Engineer: The target is a Knr4/Smi1-like domain-containing protein from Actinomycetes. Its site combines a hydrophobic patch near the N-terminus with neighboring helices and acidic residues.

The target sequence is: MLAVSWRDVVLAVLPSATLAGGASAQAVAAAGERLGAALPEDLAELLRDTGGVRGRDGVAVVWPVERIVRDNLELRADAPSGALLFFGGGDTELVGCVPTDPSCGIVAWQRRTGERRTVATDLADYVTRALAGQNRG

The starting minibinder, 78 residues long, is: MPSRRERRRRRRRIRELIRQARESYRRARELVRAVREDRQRAGDDPAALRKMRKYLRFAIVYLALSRSHLEEAIELLD

In silico complex, binder last:
Amino acid sequence: MLAVSWRDVVLAVLPSATLAGGASAQAVAAAGERLGAALPEDLAELLRDTGGVRGRDGVAVVWPVERIVRDNLELRADAPSGALLFFGGGDTELVGCVPTDPSCGIVAWQRRTGERRTVATDLADYVTRALAGQNRG
Amino acid sequence: MPSRRERRRRRRRIRELIRQARESYRRARELVRAVREDRQRAGDDPAALRKMRKYLRFAIVYLALSRSHLEEAIELLD
């Protein structure tokens, strides 16, 4: 039976995407322990398959697991993000999800204003949209 | 006014886009078939249901990619 992984899907959408080596199951589990809850399963699978996803010009679409842990713990020290788990974005806007309520989809969070908006229905939708925007060139 | 060389490049690109659309569609069909096969075996196993859900989401991605390739081909026909 043909195996299908996040790596295959990402490269189908954007052949020039940069993927790290997959994170070990132990590293993903340790991330959940440090963050106080297991990572959502689709994110955990993506990290095991790819280790993180960068698009054209190195733009981070999904951060490596160690950055996910570090940046979320740093943001929690400020306490304004509450229920969000962030895995992407940059200086002005972060991308994440609400692990306890998947119906919220994928959310962009504006760091300066605290505004939230839904940008995708789930992780696959988000990754596809982010990578496809770079493929239009 | 497009040159003869430019028209040839455009036609080659359209053919390639159609090929890519067919390949993406084929992959989506493979994923749906795998879900049908797993459904017959899986019952209510949560891990199997998560795998089937993942495959269907990937199938949707490949269908969107197929559509995108065809839309680009249509733009080049203009």

How do they meet?

Analyst: Every structure and outcome here is computed, so the verdicts reflect predictions rather than measured affinities. The binder's second helix lays Phe58, Val61, Tyr62 and Leu65 along the target's Val4 to Val13 stretch. Binder Lys54 and Arg57 form salt bridges with target Glu45 and Asp122, respectively.

Engineer: Each candidate carries swaps in the parent, the best binder so far. What about p.Leu31Phe and p.Glu37Arg in the first helix, with p.Phe58Tyr?

Analyst: By the model, this candidate is far less likely to bind. Leu31 and Phe58 both rest against target Val4 in the parent, so larger replacements may crowd it. No reliable pose emerges, however, and no single swap can be blamed.

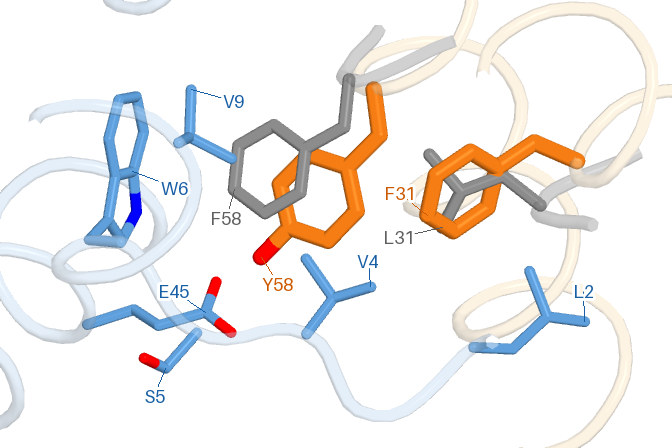
The swaps p.Phe58Tyr and p.Leu31Phe near target Val4, Trp6 and Val9, with old side chains gray, new ones orange and target residues blue. Throughout, dashed lines are the polar contacts of just the one model drawn; the text follows the consensus of the predictions, so the two can differ.

Engineer: And p.Arg27Thr, in the first helix?

Analyst: It is more likely to bind, by the model, and becomes the parent. Arg27 has no stable target contact and Thr27 only grazes target Leu2, so the contacts hardly explain the gain.

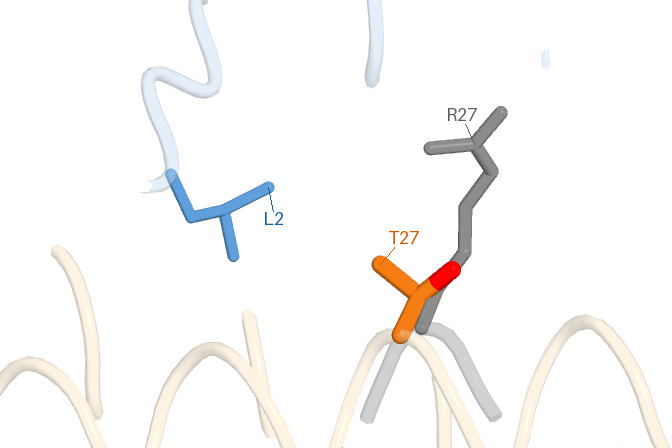
The swap p.Arg27Thr beside target Leu2.

Engineer: What happens with p.Lys54Tyr, p.Phe58Ile and p.Leu65Tyr along the second helix?

Analyst: Predicted binding becomes far less likely. These swaps alter a salt bridge and two hydrophobic contact points at once, and without a dependable pose their effects remain unclear.

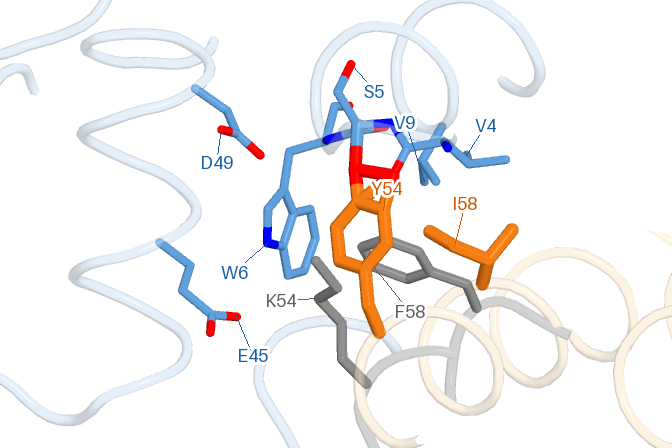
The swaps p.Phe58Ile and p.Lys54Tyr with target Val4, Trp6, Val9 and Glu45.

Engineer: And p.Lys54Tyr alone?

Analyst: The model rates it far less likely to bind. Tyrosine hydrogen-bonds to the backbone of target Glu41 and Asp42 but gives up the salt bridge to Glu45. This acidic corner appears to need the positive charge.

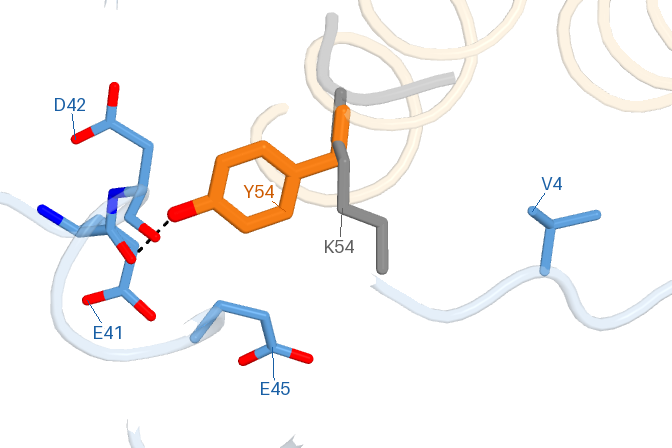
The swap p.Lys54Tyr near target Glu41, Asp42 and Glu45.

Engineer: How does p.Phe58His fare?

Analyst: It is far less likely to bind, the model says. Phenylalanine nestles against target Val4, Ser5, Trp6 and Val9, whereas histidine yields no trustworthy placement. A smaller, more polar ring probably suits that greasy surface poorly.

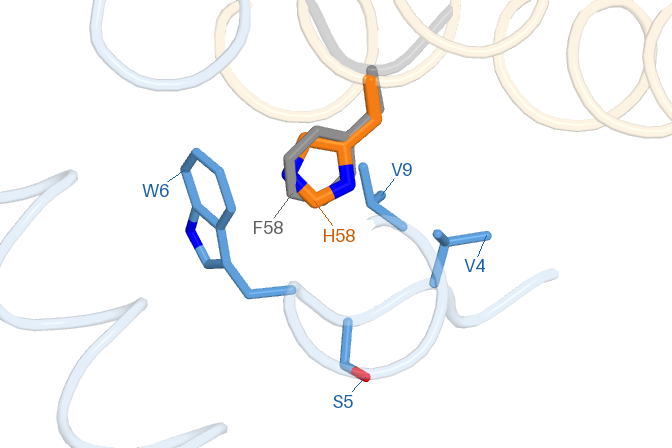
The swap p.Phe58His, overlaid on the parent's pose, with target Val4, Ser5, Trp6 and Val9.

Engineer: What about p.Arg57Ala, next door?

Analyst: The modelled chance of binding is about the same, and the parent stays. Alanine loses the salt bridge and merely brushes target Asp122 and Ala124, suggesting that this bridge is dispensable.

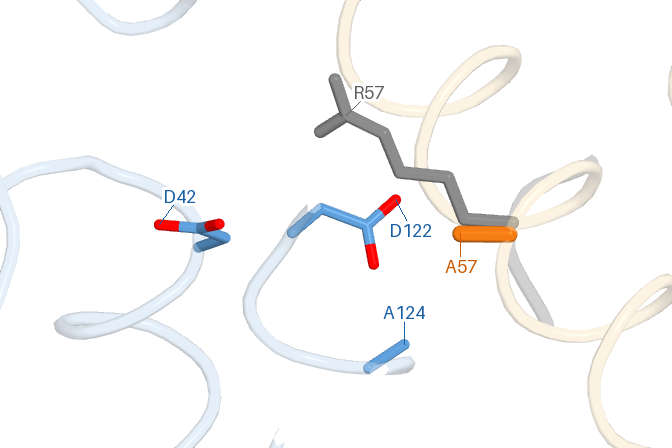
The swap p.Arg57Ala near target Asp122 and Ala124.

Engineer: What does p.Phe58Leu do?

Analyst: It makes binding far less likely in the model, with no convincing pose. Leucine is hydrophobic too, so the patch around target Trp6 and Val9 seems to require phenylalanine's broad, flat shape as well.

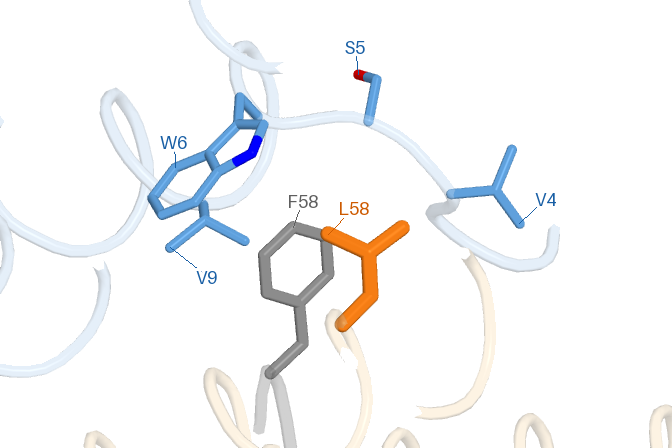
The swap p.Phe58Leu with target Val4, Ser5, Trp6 and Val9.

Engineer: Suppose p.Glu16Arg and p.Leu31Ile in the first helix join p.Pro46Glu in the second?

Analyst: That candidate is predicted to be less likely to bind. Positions 16 and 46 make no lasting target contact either way, and Ile31 still meets target Val4. Binder Phe58 loses target Ser5, while Arg57 and Val61 gain contacts, so the cause is unclear.

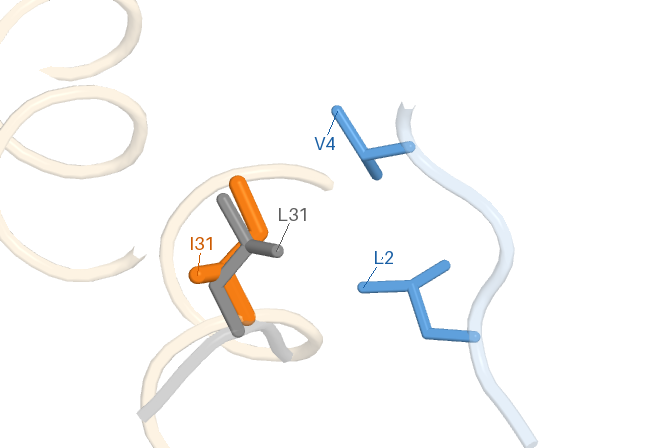
The swap p.Leu31Ile beside target Leu2 and Val4.

Engineer: And p.Tyr62Arg, in the second helix?

Analyst: Far less likely to bind, by the model. Tyrosine lies against target Ala12, while arginine only skims Asp8, Val9 and Ala12. A flexible, charged chain probably covers this nonpolar spot less well than a ring.

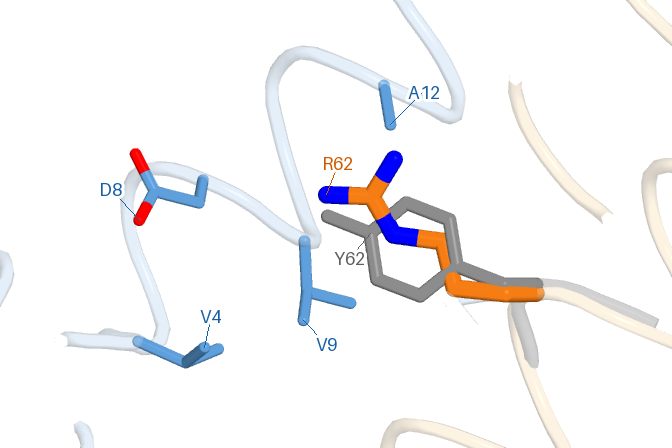
The swap p.Tyr62Arg near target Asp8, Val9 and Ala12.

Engineer: One turn along, how about p.Leu65Met?

Analyst: The model finds it less likely to bind. Methionine keeps leucine's contacts with target Ala12 and Val13, and binder Tyr55 gains a hydrogen bond to the backbone of target Val4. Those contacts don't explain the drop, though branched leucine may fit more snugly.

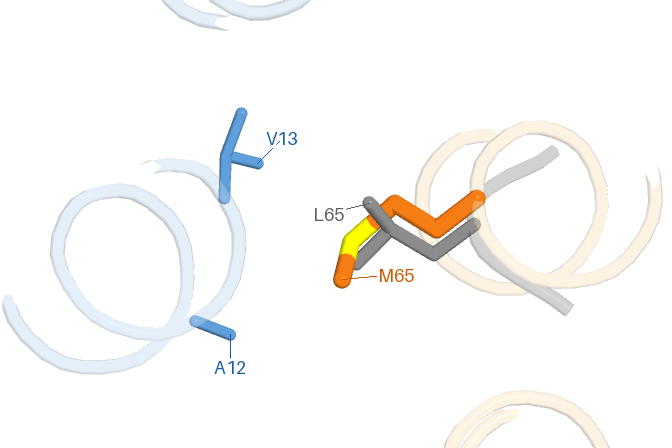
The swap p.Leu65Met against target Ala12 and Val13.

Engineer: What of p.Asp38Lys in the first helix, with p.Tyr55Leu and p.Val61Phe in the second?

Analyst: Together they leave the candidate far less likely to bind in the model, and its placement is uncertain. Val61 sits against target Val9, where phenylalanine might be too bulky, but the other swaps could also contribute.

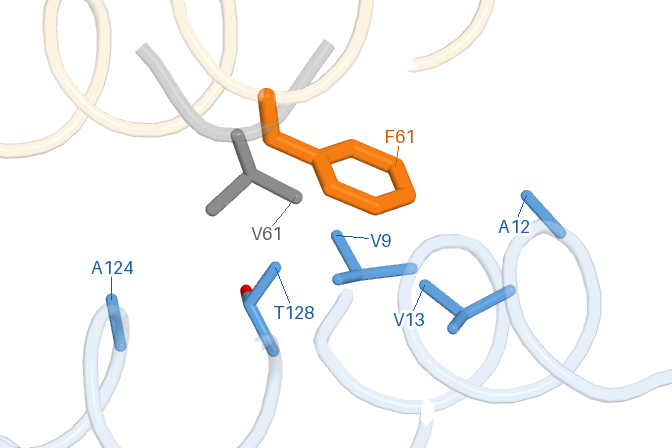
The swap p.Val61Phe among target Val9, Val13 and Thr128.

Engineer: And p.Tyr55Ile by itself?

Analyst: Binding is less likely, by the model. Tyrosine lightly touches target Leu2, Ala3 and Val4, while isoleucine just reaches Met1. Despite contacts gained elsewhere, the longer polar ring may suit this terminal loop better.

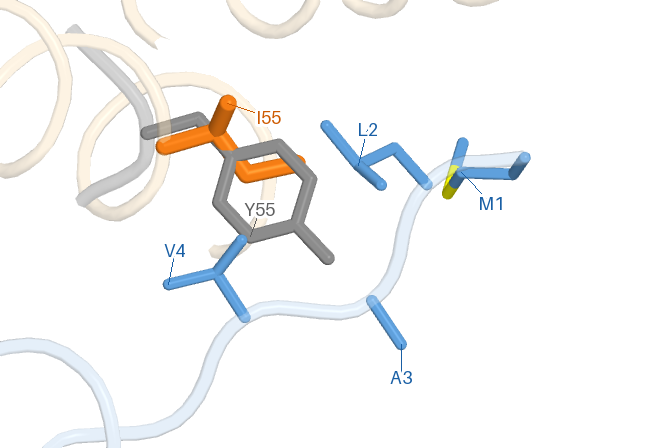
The swap p.Tyr55Ile beside target Met1 through Val4.

Engineer: What comes of p.Ala64Phe, in the second helix?

Analyst: The model judges it more likely to bind, so it joins Thr27 in the parent. Alanine makes no consistent contact, but phenylalanine reaches Thr128 and Ala132 on a target helix, plausibly widening the buried hydrophobic surface.

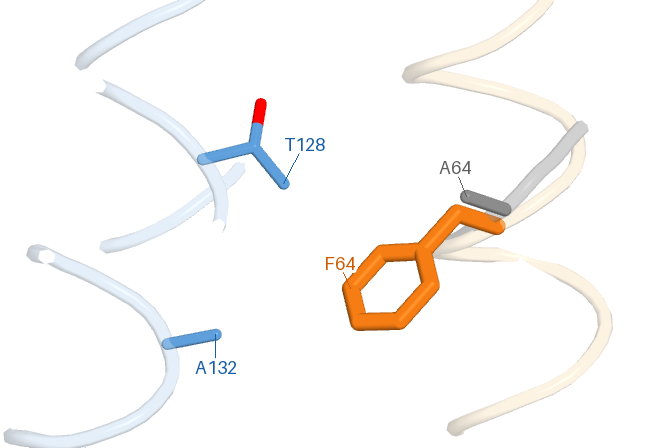
The swap p.Ala64Phe with target Thr128 and Ala132.

Engineer: How about p.Arg57Asn, p.Phe58Trp and p.Tyr62Phe together?

Analyst: This combination is far less likely to bind, by the model. Asn57 trades the salt bridge with target Asp122 for a hydrogen bond, and both rings keep their partners. Yet binder Phe64 loses target Thr128 and Ala132, and Leu65 loses target Val13. Bulky tryptophan might shift the helix, though its effect isn't isolated.

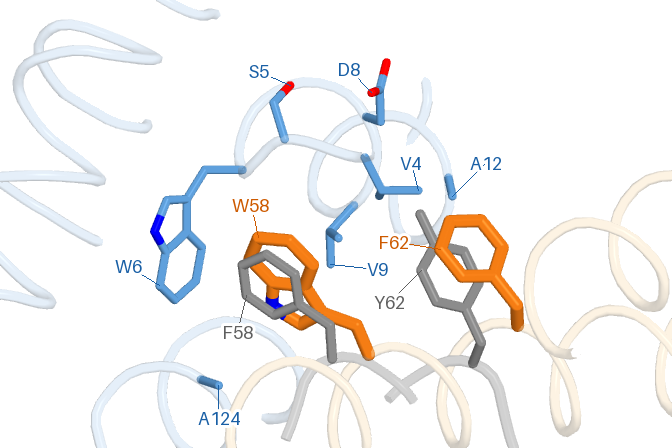
The swaps p.Phe58Trp and p.Tyr62Phe near target Val4, Trp6, Val9 and Ala12.

Engineer: And p.Glu30Leu in the first helix, with p.Arg57Gln and p.Ile60Arg in the second?

Analyst: This candidate is more likely to bind in the model, and all three swaps carry forward. Gln57 stays against target Asp122, while Arg60, replacing an isoleucine without steady contact, takes over the salt bridge. Position 30 grazes target Leu2 as before. The relocated bridge may help, but the credit cannot be divided.

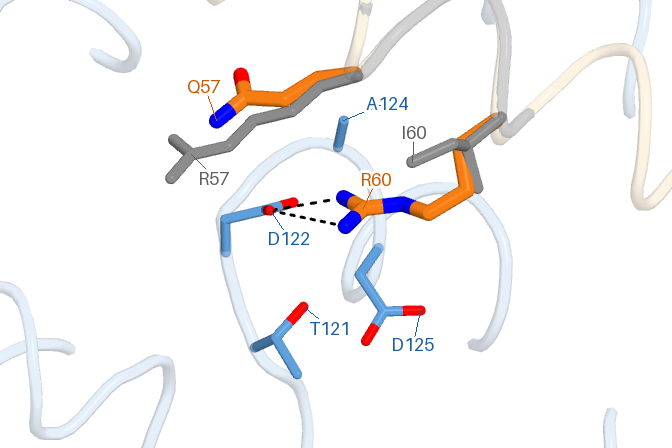
The swaps p.Arg57Gln and p.Ile60Arg around target Asp122 and Asp125.

Engineer: What follows from p.Leu31Val, p.Tyr55Val and p.Phe58Tyr?

Analyst: The model makes binding far less likely and offers no firm pose. Valine cannot reproduce the Tyr55 side chain's hydrogen bonding, here to the backbone of target Leu2. A shorter residue 31 and a hydroxyl on ring 58 may also disturb packing around target Val4.

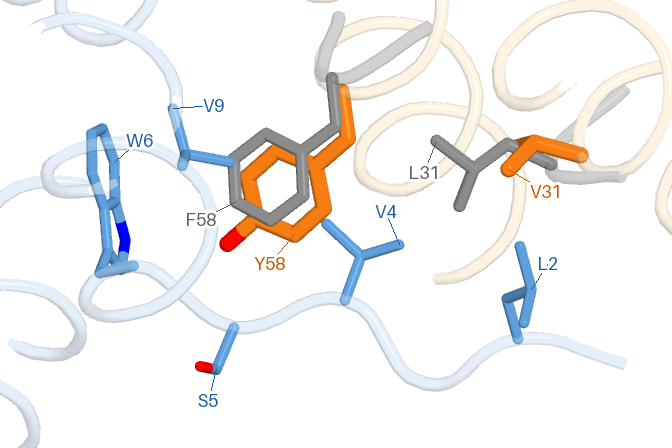
The swaps p.Phe58Tyr and p.Leu31Val with target Leu2, Val4, Trp6 and Val9.

Engineer: And p.Phe58Asp?

Analyst: By the model, it is far less likely to bind, and no reliable arrangement appears. Aspartate removes the ring from target Val4, Trp6 and Val9, and burying its charge there is probably costly.

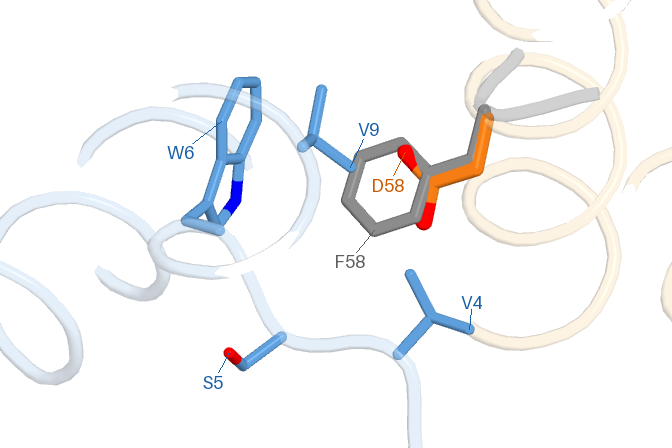
The swap p.Phe58Asp with target Val4, Ser5, Trp6 and Val9.

Engineer: Which design comes out best overall?

Analyst: The one carrying p.Arg27Thr, p.Glu30Leu, p.Arg57Gln, p.Ile60Arg and p.Ala64Phe. It has a confidently predicted interface and is far more likely to bind than the start, by the model.

Its sequence is: MPSRRERRRRRRRIRELIRQARESYRTARLLVRAVREDRQRAGDDPAALRKMRKYLQFARVYLFLSRSHLEEAIELLD

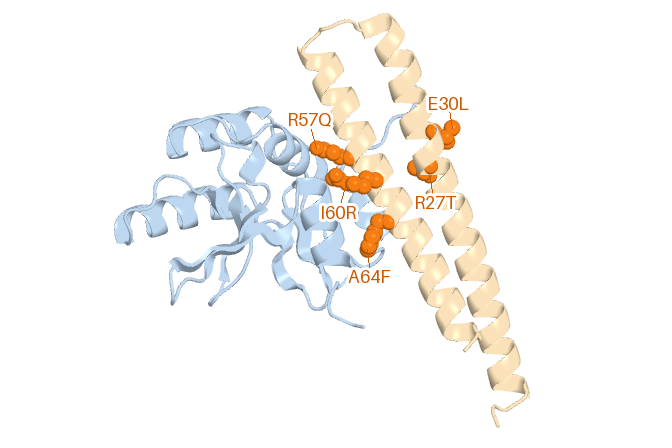
The whole final complex, with the target pale blue, the binder pale orange and side chains that differ from the start as orange spheres.

Engineer: So what does this target want from a binder?

Analyst: The predictions favor a hydrophobic helix face anchored by Phe58 against target Val4, Trp6 and Val9. Beside it, they favor compact Val61, aromatic Tyr62 and branched Leu65 over target Val9 to Val13, with Phe64 extending to target Thr128 and Ala132.

At the edges, they favor positive Lys54 against target Glu45, and Tyr55 by the N-terminal loop. The best design also keeps Leu31 on target Val4, has threonine at 27 and pairs Arg60 with target Asp122, while position 57 needs no charge.

They argue against replacing Phe58 with anything smaller or more polar, trading Lys54 for tyrosine, putting arginine at 62 or methionine at 65. Extra bulk at 58 or 61 looks risky too, though that evidence comes only from combined swaps.